Reshaping a minibinder for a BD-FAE-like domain-containing protein

The starting design was a 71-residue minibinder that laid two helices across a surface, made mostly of loops, on a BD-FAE-like domain-containing protein from Lachnospiraceae. All structures and outcomes here were predicted by computation, not measured.

Target: MRNEQIKIQVEGSGKDVCLETYILGDVMDGARNRKTPLVLICPGGGYAMTSNREAEPIALQFNSMGYQAAVLRYSCAPAVYPTALCEVAQSVKLIREHAEDWNVDAEKIIVMGFSAGGHLAASYGVFWNESWLTEKMQCDKQLLKPNGLVLCYPVISSKEEIAHQDSIKNLLGESYPEMKEQVSLEDKVGKHTPKTFLWHTFTDPVVPFWNSFRFAEALGKAGVPMEYHLYPQGGHGLSLANEQTANEEGKGVEKVCQSWVPLLRSWMLENFGLYS

Starting binder: GEEELARLQRDRDHLQFVKESLERMLADEREQFGGPHAAIDAEYQSAIQAKDAAIARVDREIAETEEAMRQ

In silico complex, binder last:
């Protein structure tokens, strides 16, 4: 396995921003003749940190399915919008540039995120083709195109009734009053938004389910294919919802929610296959 | 000058808000999961400590800028 930390640097990046790779090795004869999708994972943490609970455990799930994975440790404060978004763009560009060496199908890069990392992934899904971003990255926008989104209990909206205000304010800093509408992502969905898998819990006490619900509604209105699972119970930040990502007393085990993983595997297979 | 001092104050205010945000997130975790979780608590405390260090650095730059403006 290529388990490396590759520095990611754009304007405004923090010192420890990196791409952590989980690239399957050539342990099978003919592995170099098989290309597979890669999932780029954006952990949660309110745009204040990147949580380990939503990093390696998730990457290893994709590896067990036969997919390539990478985790982006993106900038948080004092960095502000659009630094983290540019770091996703740089990571997608880098993944495509290494696609041959990493046995990645360059047309099958899925951007995934949890909570505030879900906001980052969704931001990339709605803004990847913006001329200001492609000019800033100084590349063809085809190098930036995400082929799918996976959004797990995501922050989406900046609207006060449903926003996770701390995430939006951490992201924007002093620009919050002027820029909050720019980062309300339910209003930015269009035909360019990639096919999307979402899940959330109805009872999430931190990020109201209306965040994913309104994003899913916007996907429907734009005619973007999507799959949405809204579970009737469970808190925020469940990750795998099993003993691996739960606390020492077993809190964070939600058996009803654990199906999101095999459902995502089915969605990945239907939309991208395993090998190409 | 005055512009640099104003920028440093804004940076400090943002870092302070982010630190307080991490504290609220940790409290939410503890409530949601029925008490402390050693690995999660350590992760949050590490993130909070990093923000404290950044605030301390900005405070030193503010003091240096104020001293330079007096001369």
């Amino acid at each position: 396995m290529r388990n490396e930390q590759i520095k990611i640097q754009v304007e405004g990046s923090g010192k420890d921003v990196c791409l952590e790779t989980y690239i399957l090795g050539d342990v099978m004869d003919g592995a170099r003749n098989r290309k597979t999708p890669l999932v780029l994972i954006c952990p949660g943490g309110g745009y204040a940190m990147t949580s380990n609970r939503e990093a390696e455990p998730i990457a290893l799930q994709f590896n067990s399915m036969g997919y390539q994975a990478a985790v982006l440790r993106y900038s948080c404060a004092p960095a502000v919008y659009p630094t983290a978004l540019c770091e996703v763009a740089q990571s997608v560009k880098l993944i495509r540039e290494h696609a041959e060496d990493w046995n990645v199908d360059a047309e099958k890069i899925i951007v995934m995120g949890f909570s505030a990392g879900g906001h980052l992934a969704a931001s990339y899904g709605v803004f990847w083709n913006e001329s200001w971003l492609t000019e800033k990255m100084q590349c063809d926008k085809q190098l930036l195109k995400p082929n799918g989104l996976v959004l797990c209990y995501p922050v989406i909206s900046s609207k006060e009734e449903i926003a996770h205000q701390d995430s939006i304010k951490n992201l924007l800093g002093e620009s919050y009053p002027e820029m909050k509408e720019q980062v309300s992502l339910e209003d930015k969905v269009g035909k360019h938004t990639p096919k999307t898998f979402l899940w959330h819990t109805f009872t999430d006490p931190v990020v109201p389910f209306w965040n994913s619900f309104r994003f899913a509604e916007a996907l429907g209105k734009a005619g973007v294919p999507m799959e949405y699972h809204l579970y009737p119970q469970g808190g925020h930040g469940l990750s795998l919802a099993n003993e691996q990502t739960a606390n020492e007393e077993g809190k964070g085990v939600e058996k009803v929610c654990q199906s999101w993983v095999p459902l995502l595997r089915s969605w990945m297979l239907e939309n991208f296959g395993l090998y190409s | 000058g005055e512009e640099e001092l104003a920028r440093l104050q804004r940076d400090r205010d943002h870092l302070q808000f982010v630190k307080e945000s991490l504290e609220r997130m940790l409290a939410d975790e503890r409530e949601q999961f029925g008490g402390p979780h050693a690995a999660i608590d350590a992760e949050y405390q590490s993130a909070i400590q990093a923000k404290d260090a950044a605030i301390a650095r900005v405070d030193r730059e503010i003091a240096e800028t104020e001293e330079a403006m007096r001369q």

The binder's first helix ran from target Glu174 and Pro78 past Asp166 to His236. The connecting loop met target Asn247, and the second helix covered target Met49.

The first design combined Pro36Leu and Glu43Arg. Pro36 had grazed target Glu248, while Glu43 had rested against target Met49, Ser51 and Asn52, hydrogen-bonding to Asn52's side chain and backbone. This binder was predicted to fall far short of the start. Arg43 lost the Asn52 backbone bond and, despite gaining one to target Thr50, brought a probably unwelcome positive charge near target Arg73.

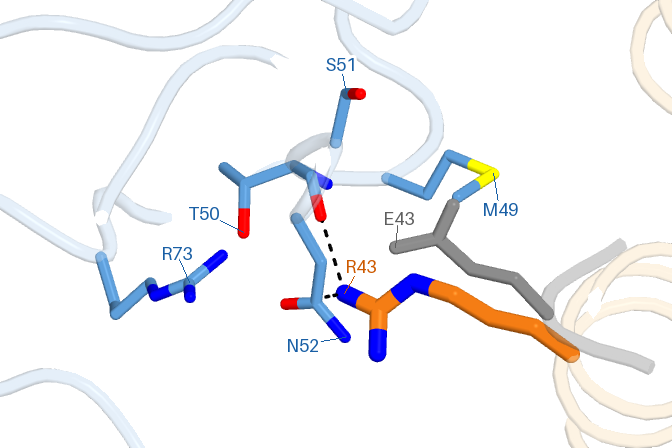
Glu43Arg (old side chain gray, new orange) with target Met49, Asn52 and Arg73 (blue). Dashes in these pictures mark polar contacts in a single prediction; the text goes by what most predictions agree on, which may be fewer bonds.

Next came Asp28Ser, at the edge of target Val206, and Glu43Lys, again replacing the partner of target Asn52. Predicted affinity came out far behind the start. Ser28 changed little, but Lys43 lost Asn52 and approached target Arg53, suggesting both missing hydrogen bonds and repulsion.

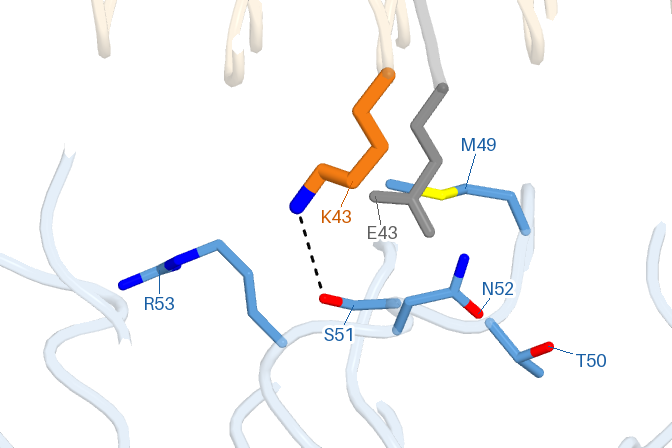
Glu43Lys with target Met49, Asn52 and Arg53.

Met25Gln and Glu43Leu replaced the methionine lying on target Gly45 and Gly46, and the same glutamate. The pair was predicted to be highly detrimental to binding. Gln25 only brushed the glycines, and Leu43 kept only target Met49, so lost packing and hydrogen bonds may have sufficed without any repulsion.

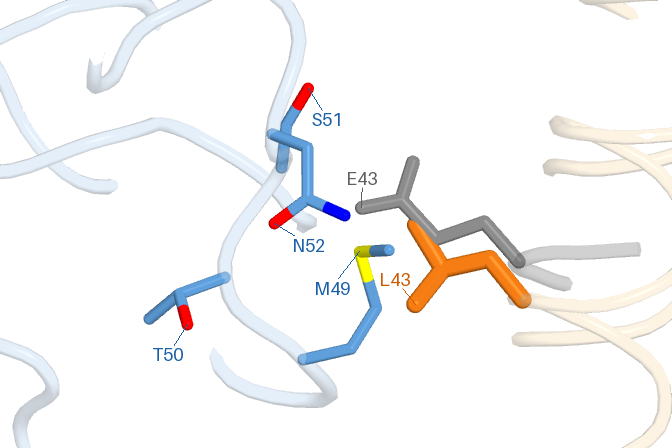
Glu43Leu with target Met49, Ser51 and Asn52.

His14Phe came with Asp28Tyr. His14 had touched target Pro78 and Gly173 and hydrogen-bonded to the Asn170 backbone; Asp28 had skimmed target Val206. The computed verdict was improved binding, and both mutations were carried forward. Phe14 gave up that bond but added packing against target Ala77, Val80 and Asn170. Tyr28 covered target Pro205, Val206 and His236, bonding to the His236 backbone. Either ring could have helped by burying nonpolar surface.

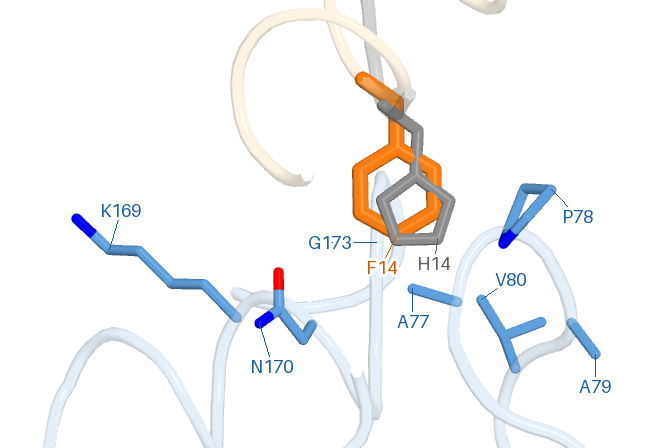
His14Phe with target Ala77, Pro78, Val80, Asn170 and Gly173.

On this background, Arg24Met and Glu43Arg replaced the residues that formed a salt bridge with target Asp166 and hydrogen bonds with target Asn52. In the prediction, this binder greatly underperformed the best design so far. It could not be placed reliably on the target, perhaps because two polar anchors changed at once.

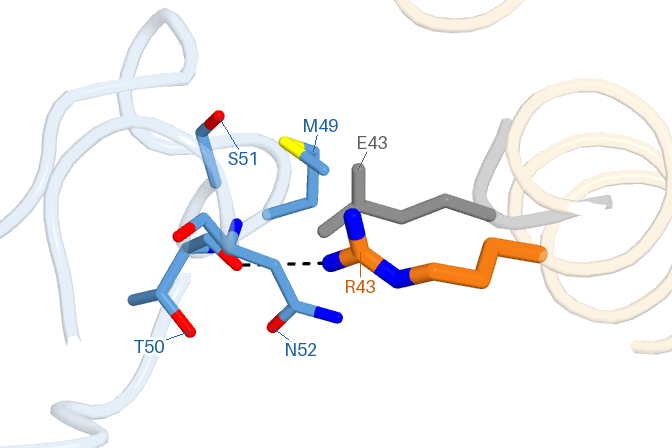
Glu43Arg with target Met49, Ser51 and Asn52.

Glu31Arg and Gln49Asp changed a glutamate just reaching target Lys251 and a glutamine with no lasting contact. Modelled affinity came out even, and neither was kept. Neither new residue engaged the target steadily, which probably made their charges unimportant.

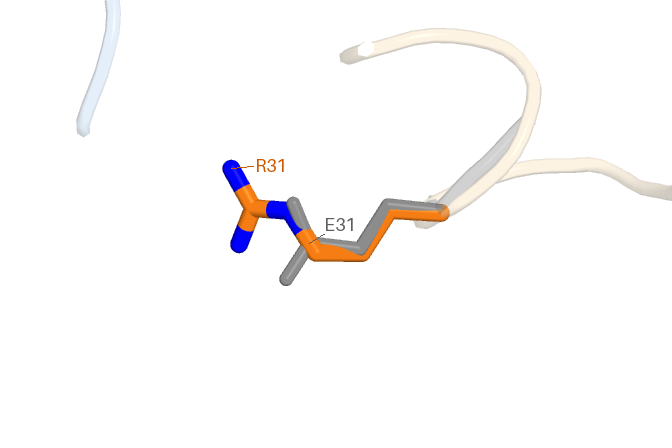
Glu31Arg, with no target residue near enough to draw.

Glu23Gln and Asp41Glu altered one residue in each helix, neither with a regular target partner. They were predicted to be neutral for binding and were dropped. The replacements also stayed out of the interface, the likely explanation.

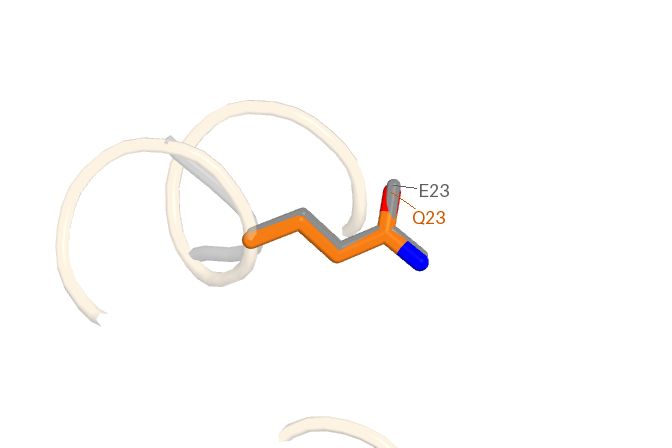
Glu23Gln, with no target residue within drawing range.

Tyr28Thr removed the ring on target Pro205, Val206 and His236, while Ile40Glu replaced a residue grazing target Arg53. The computed verdict was essentially unchanged binding, so Tyr28 and Ile40 stayed. Thr28 retained only a faint touch on target Val206, but Glu40 formed a salt bridge with target Arg53 and hydrogen bonds to its backbone and to Ser51. A loss and a gain may have cancelled.

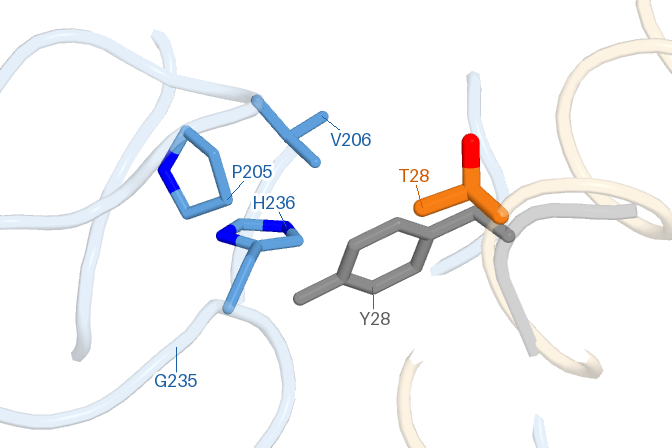
Tyr28Thr with target Pro205, Val206 and His236.

Leu15Lys and Arg24Lys changed the leucine against target Pro78 and the arginine paired with target Asp166. This binder was predicted to underperform the best design so far. Both contacts survived, leaving no obvious explanation, although a charged lysine may suit proline's nonpolar ring less than leucine does.

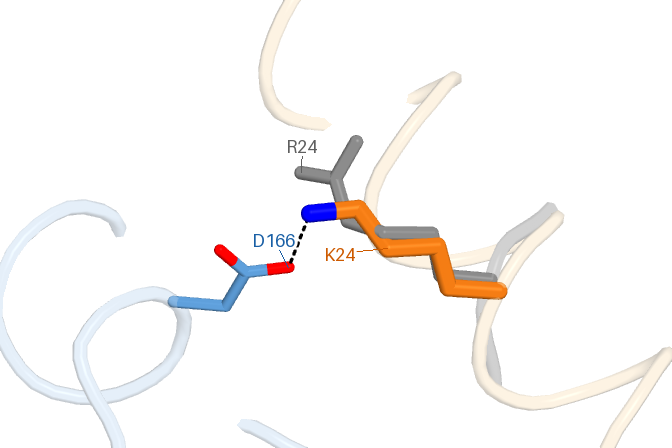
Arg24Lys with target Asp166.

His37Asp and Ala38Asp followed. By then His37 only skimmed target Glu248, and Ala38 had no stable partner. Predicted affinity came out level, and the pair was set aside. Asp37 reached target Asn247 and bonded to the Glu248 backbone, but both aspartates sat near that glutamate's negative charge, possibly offsetting the gain.

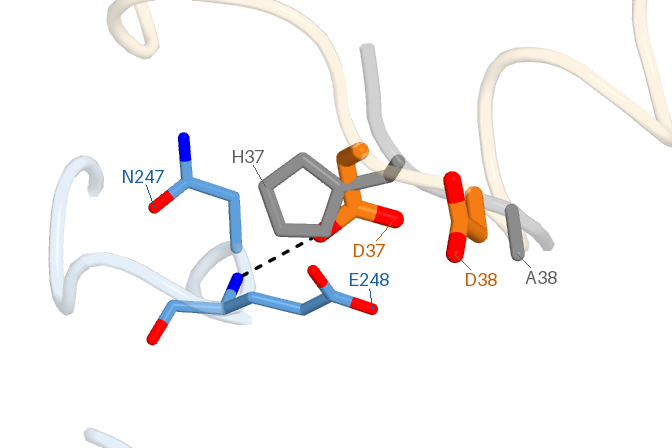
His37Asp and Ala38Asp with target Asn247 and Glu248.

Glu31Phe and Gly34Pro replaced two residues lightly touching target Lys251, with Gly34 also brushing target Asn247. They were predicted to be neutral and were not retained. Phe31 found no steady partner. Pro34 leaned on target Lys251 and bonded through its backbone to target Asn247, contacts that brought no evident net benefit.

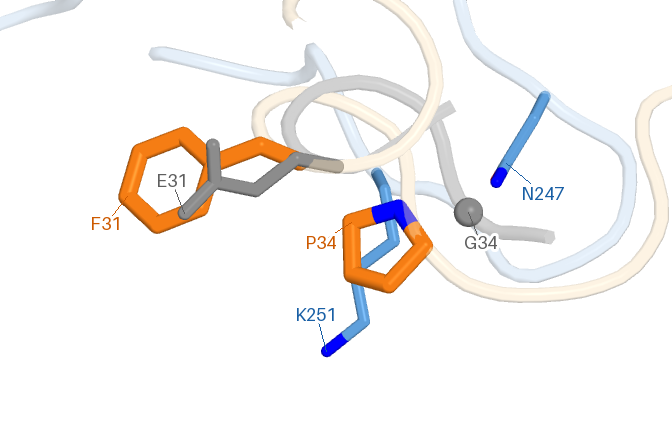
Gly34Pro and Glu31Phe with target Asn247 and Lys251.

Ser21Glu came with Lys51Val. Ser21 had sat against target Asp166 and hydrogen-bonded to Asn170, while binder Lys51 had bonded to the target's Ala77 backbone. The computed verdict was sharply reduced binding. Glu21 kept its hydrogen bond but put a longer, negative side chain beside target Asp166, and Val51 lost contact. Either could have been responsible.

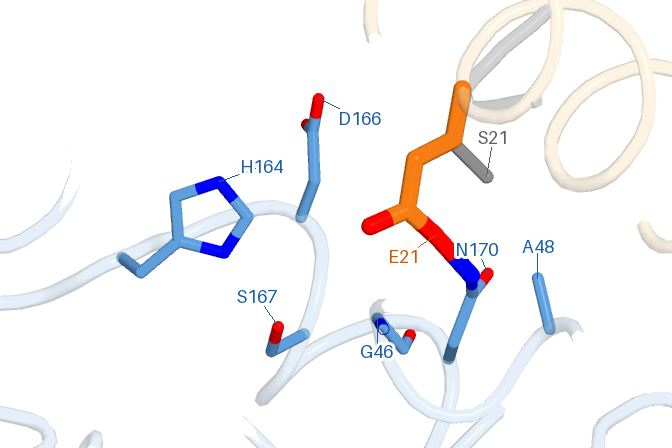
Ser21Glu with target His164, Asp166 and Asn170.

Phe17Glu and Glu43Phe replaced the ring on target Asp166 and Lys169 and the glutamate holding target Asn52. This binder was predicted to trail the best design so far by a wide margin. No dependable binding arrangement emerged. Plausibly, Glu17 was repelled by target Asp166, and Phe43 could not supply the glutamate's hydrogen bonds.

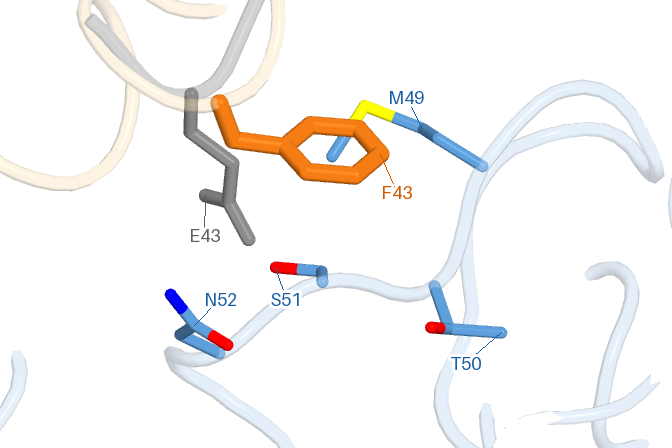
Glu43Phe, laid onto the earlier design's pose, with target Met49, Ser51 and Asn52.

Gln32Met and His37Val changed residues in marginal contact, the first with target Lys251 and Gly252, the second with target Glu248. Predicted affinity came out ahead, and both were carried forward. Met32 settled against target Leu238, while Val37 just brushed target Asn247. Binder Phe33 gained packing on target Ala246 and Asn247. The added packing apparently outweighed losses that included binder Glu29's salt bridge with target Arg53.

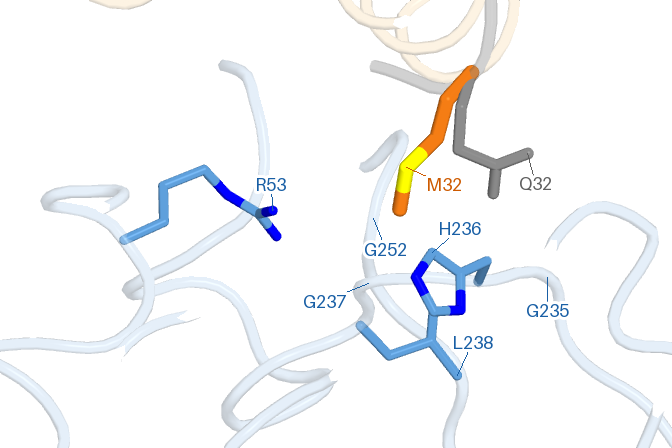
Gln32Met with target Arg53, His236, Leu238 and Gly252.

Arg10Phe and Ser21Trp replaced the arginine paired with target Glu174 and the serine bonded to target Asn170. They were predicted to be detrimental to binding. Phe10 lay on target Gly173 and Glu174, and Trp21 spread over target Gly45, Gly46, Ala48, His164 and Asp166. This packing probably failed to repay the lost polar bonds, and the tryptophan may have crowded binder Met25 off target Gly45.

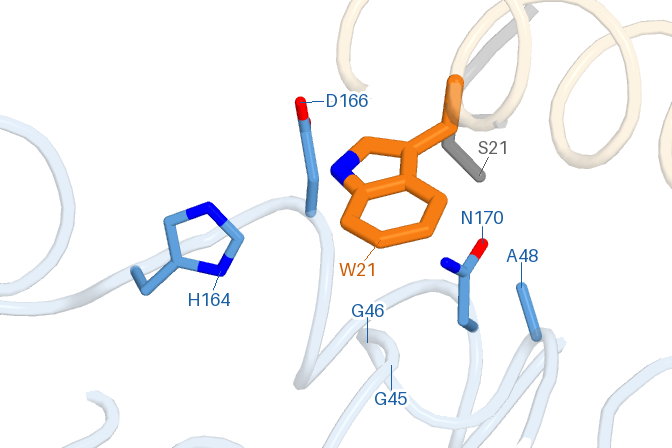
Ser21Trp with target Gly45, Gly46, Ala48, His164, Asp166 and Asn170.

The best design overall carried His14Phe, Asp28Tyr, Gln32Met and His37Val, and was predicted to bind far better than the start, with a confidently modelled interface.

Final binder: GEEELARLQRDRDFLQFVKESLERMLAYEREMFGGPVAAIDAEYQSAIQAKDAAIARVDREIAETEEAMRQ

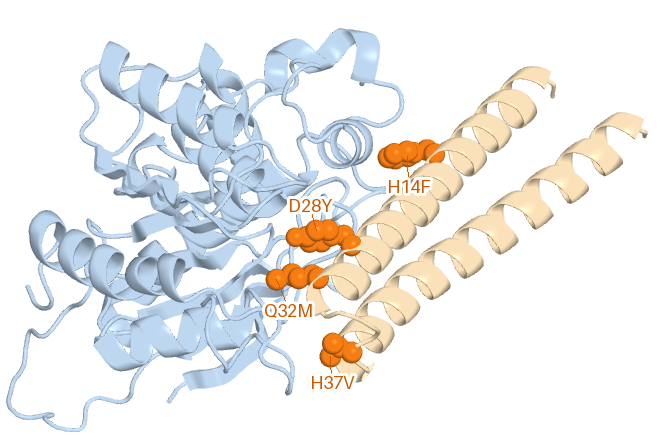
The final complex, with the target pale blue, the binder pale orange and the changed side chains as orange spheres.

The predictions favored nonpolar packing along the first helix: Phe14 at target Pro78 and Val80, Tyr28 at target Pro205 and Val206, and Met32 at target Leu238, with Val37 in the loop. These arrived in pairs, so none earned sole credit. Binder Leu15, Phe17, Met25 and Phe33 supplied further packing.

They also favored keeping the polar anchors: Arg10 and Arg24 facing target Glu174 and Asp166, a small Ser21 bonded to target Asn170, Lys51 at the target's Ala77 backbone, and especially Glu43 at target Asn52. Every design replacing Glu43 was predicted to bind far worse, though each carried a second mutation. The predictions argued against larger side chains at position 21, negative charge beside target Asp166, and positive or nonpolar residues at position 43.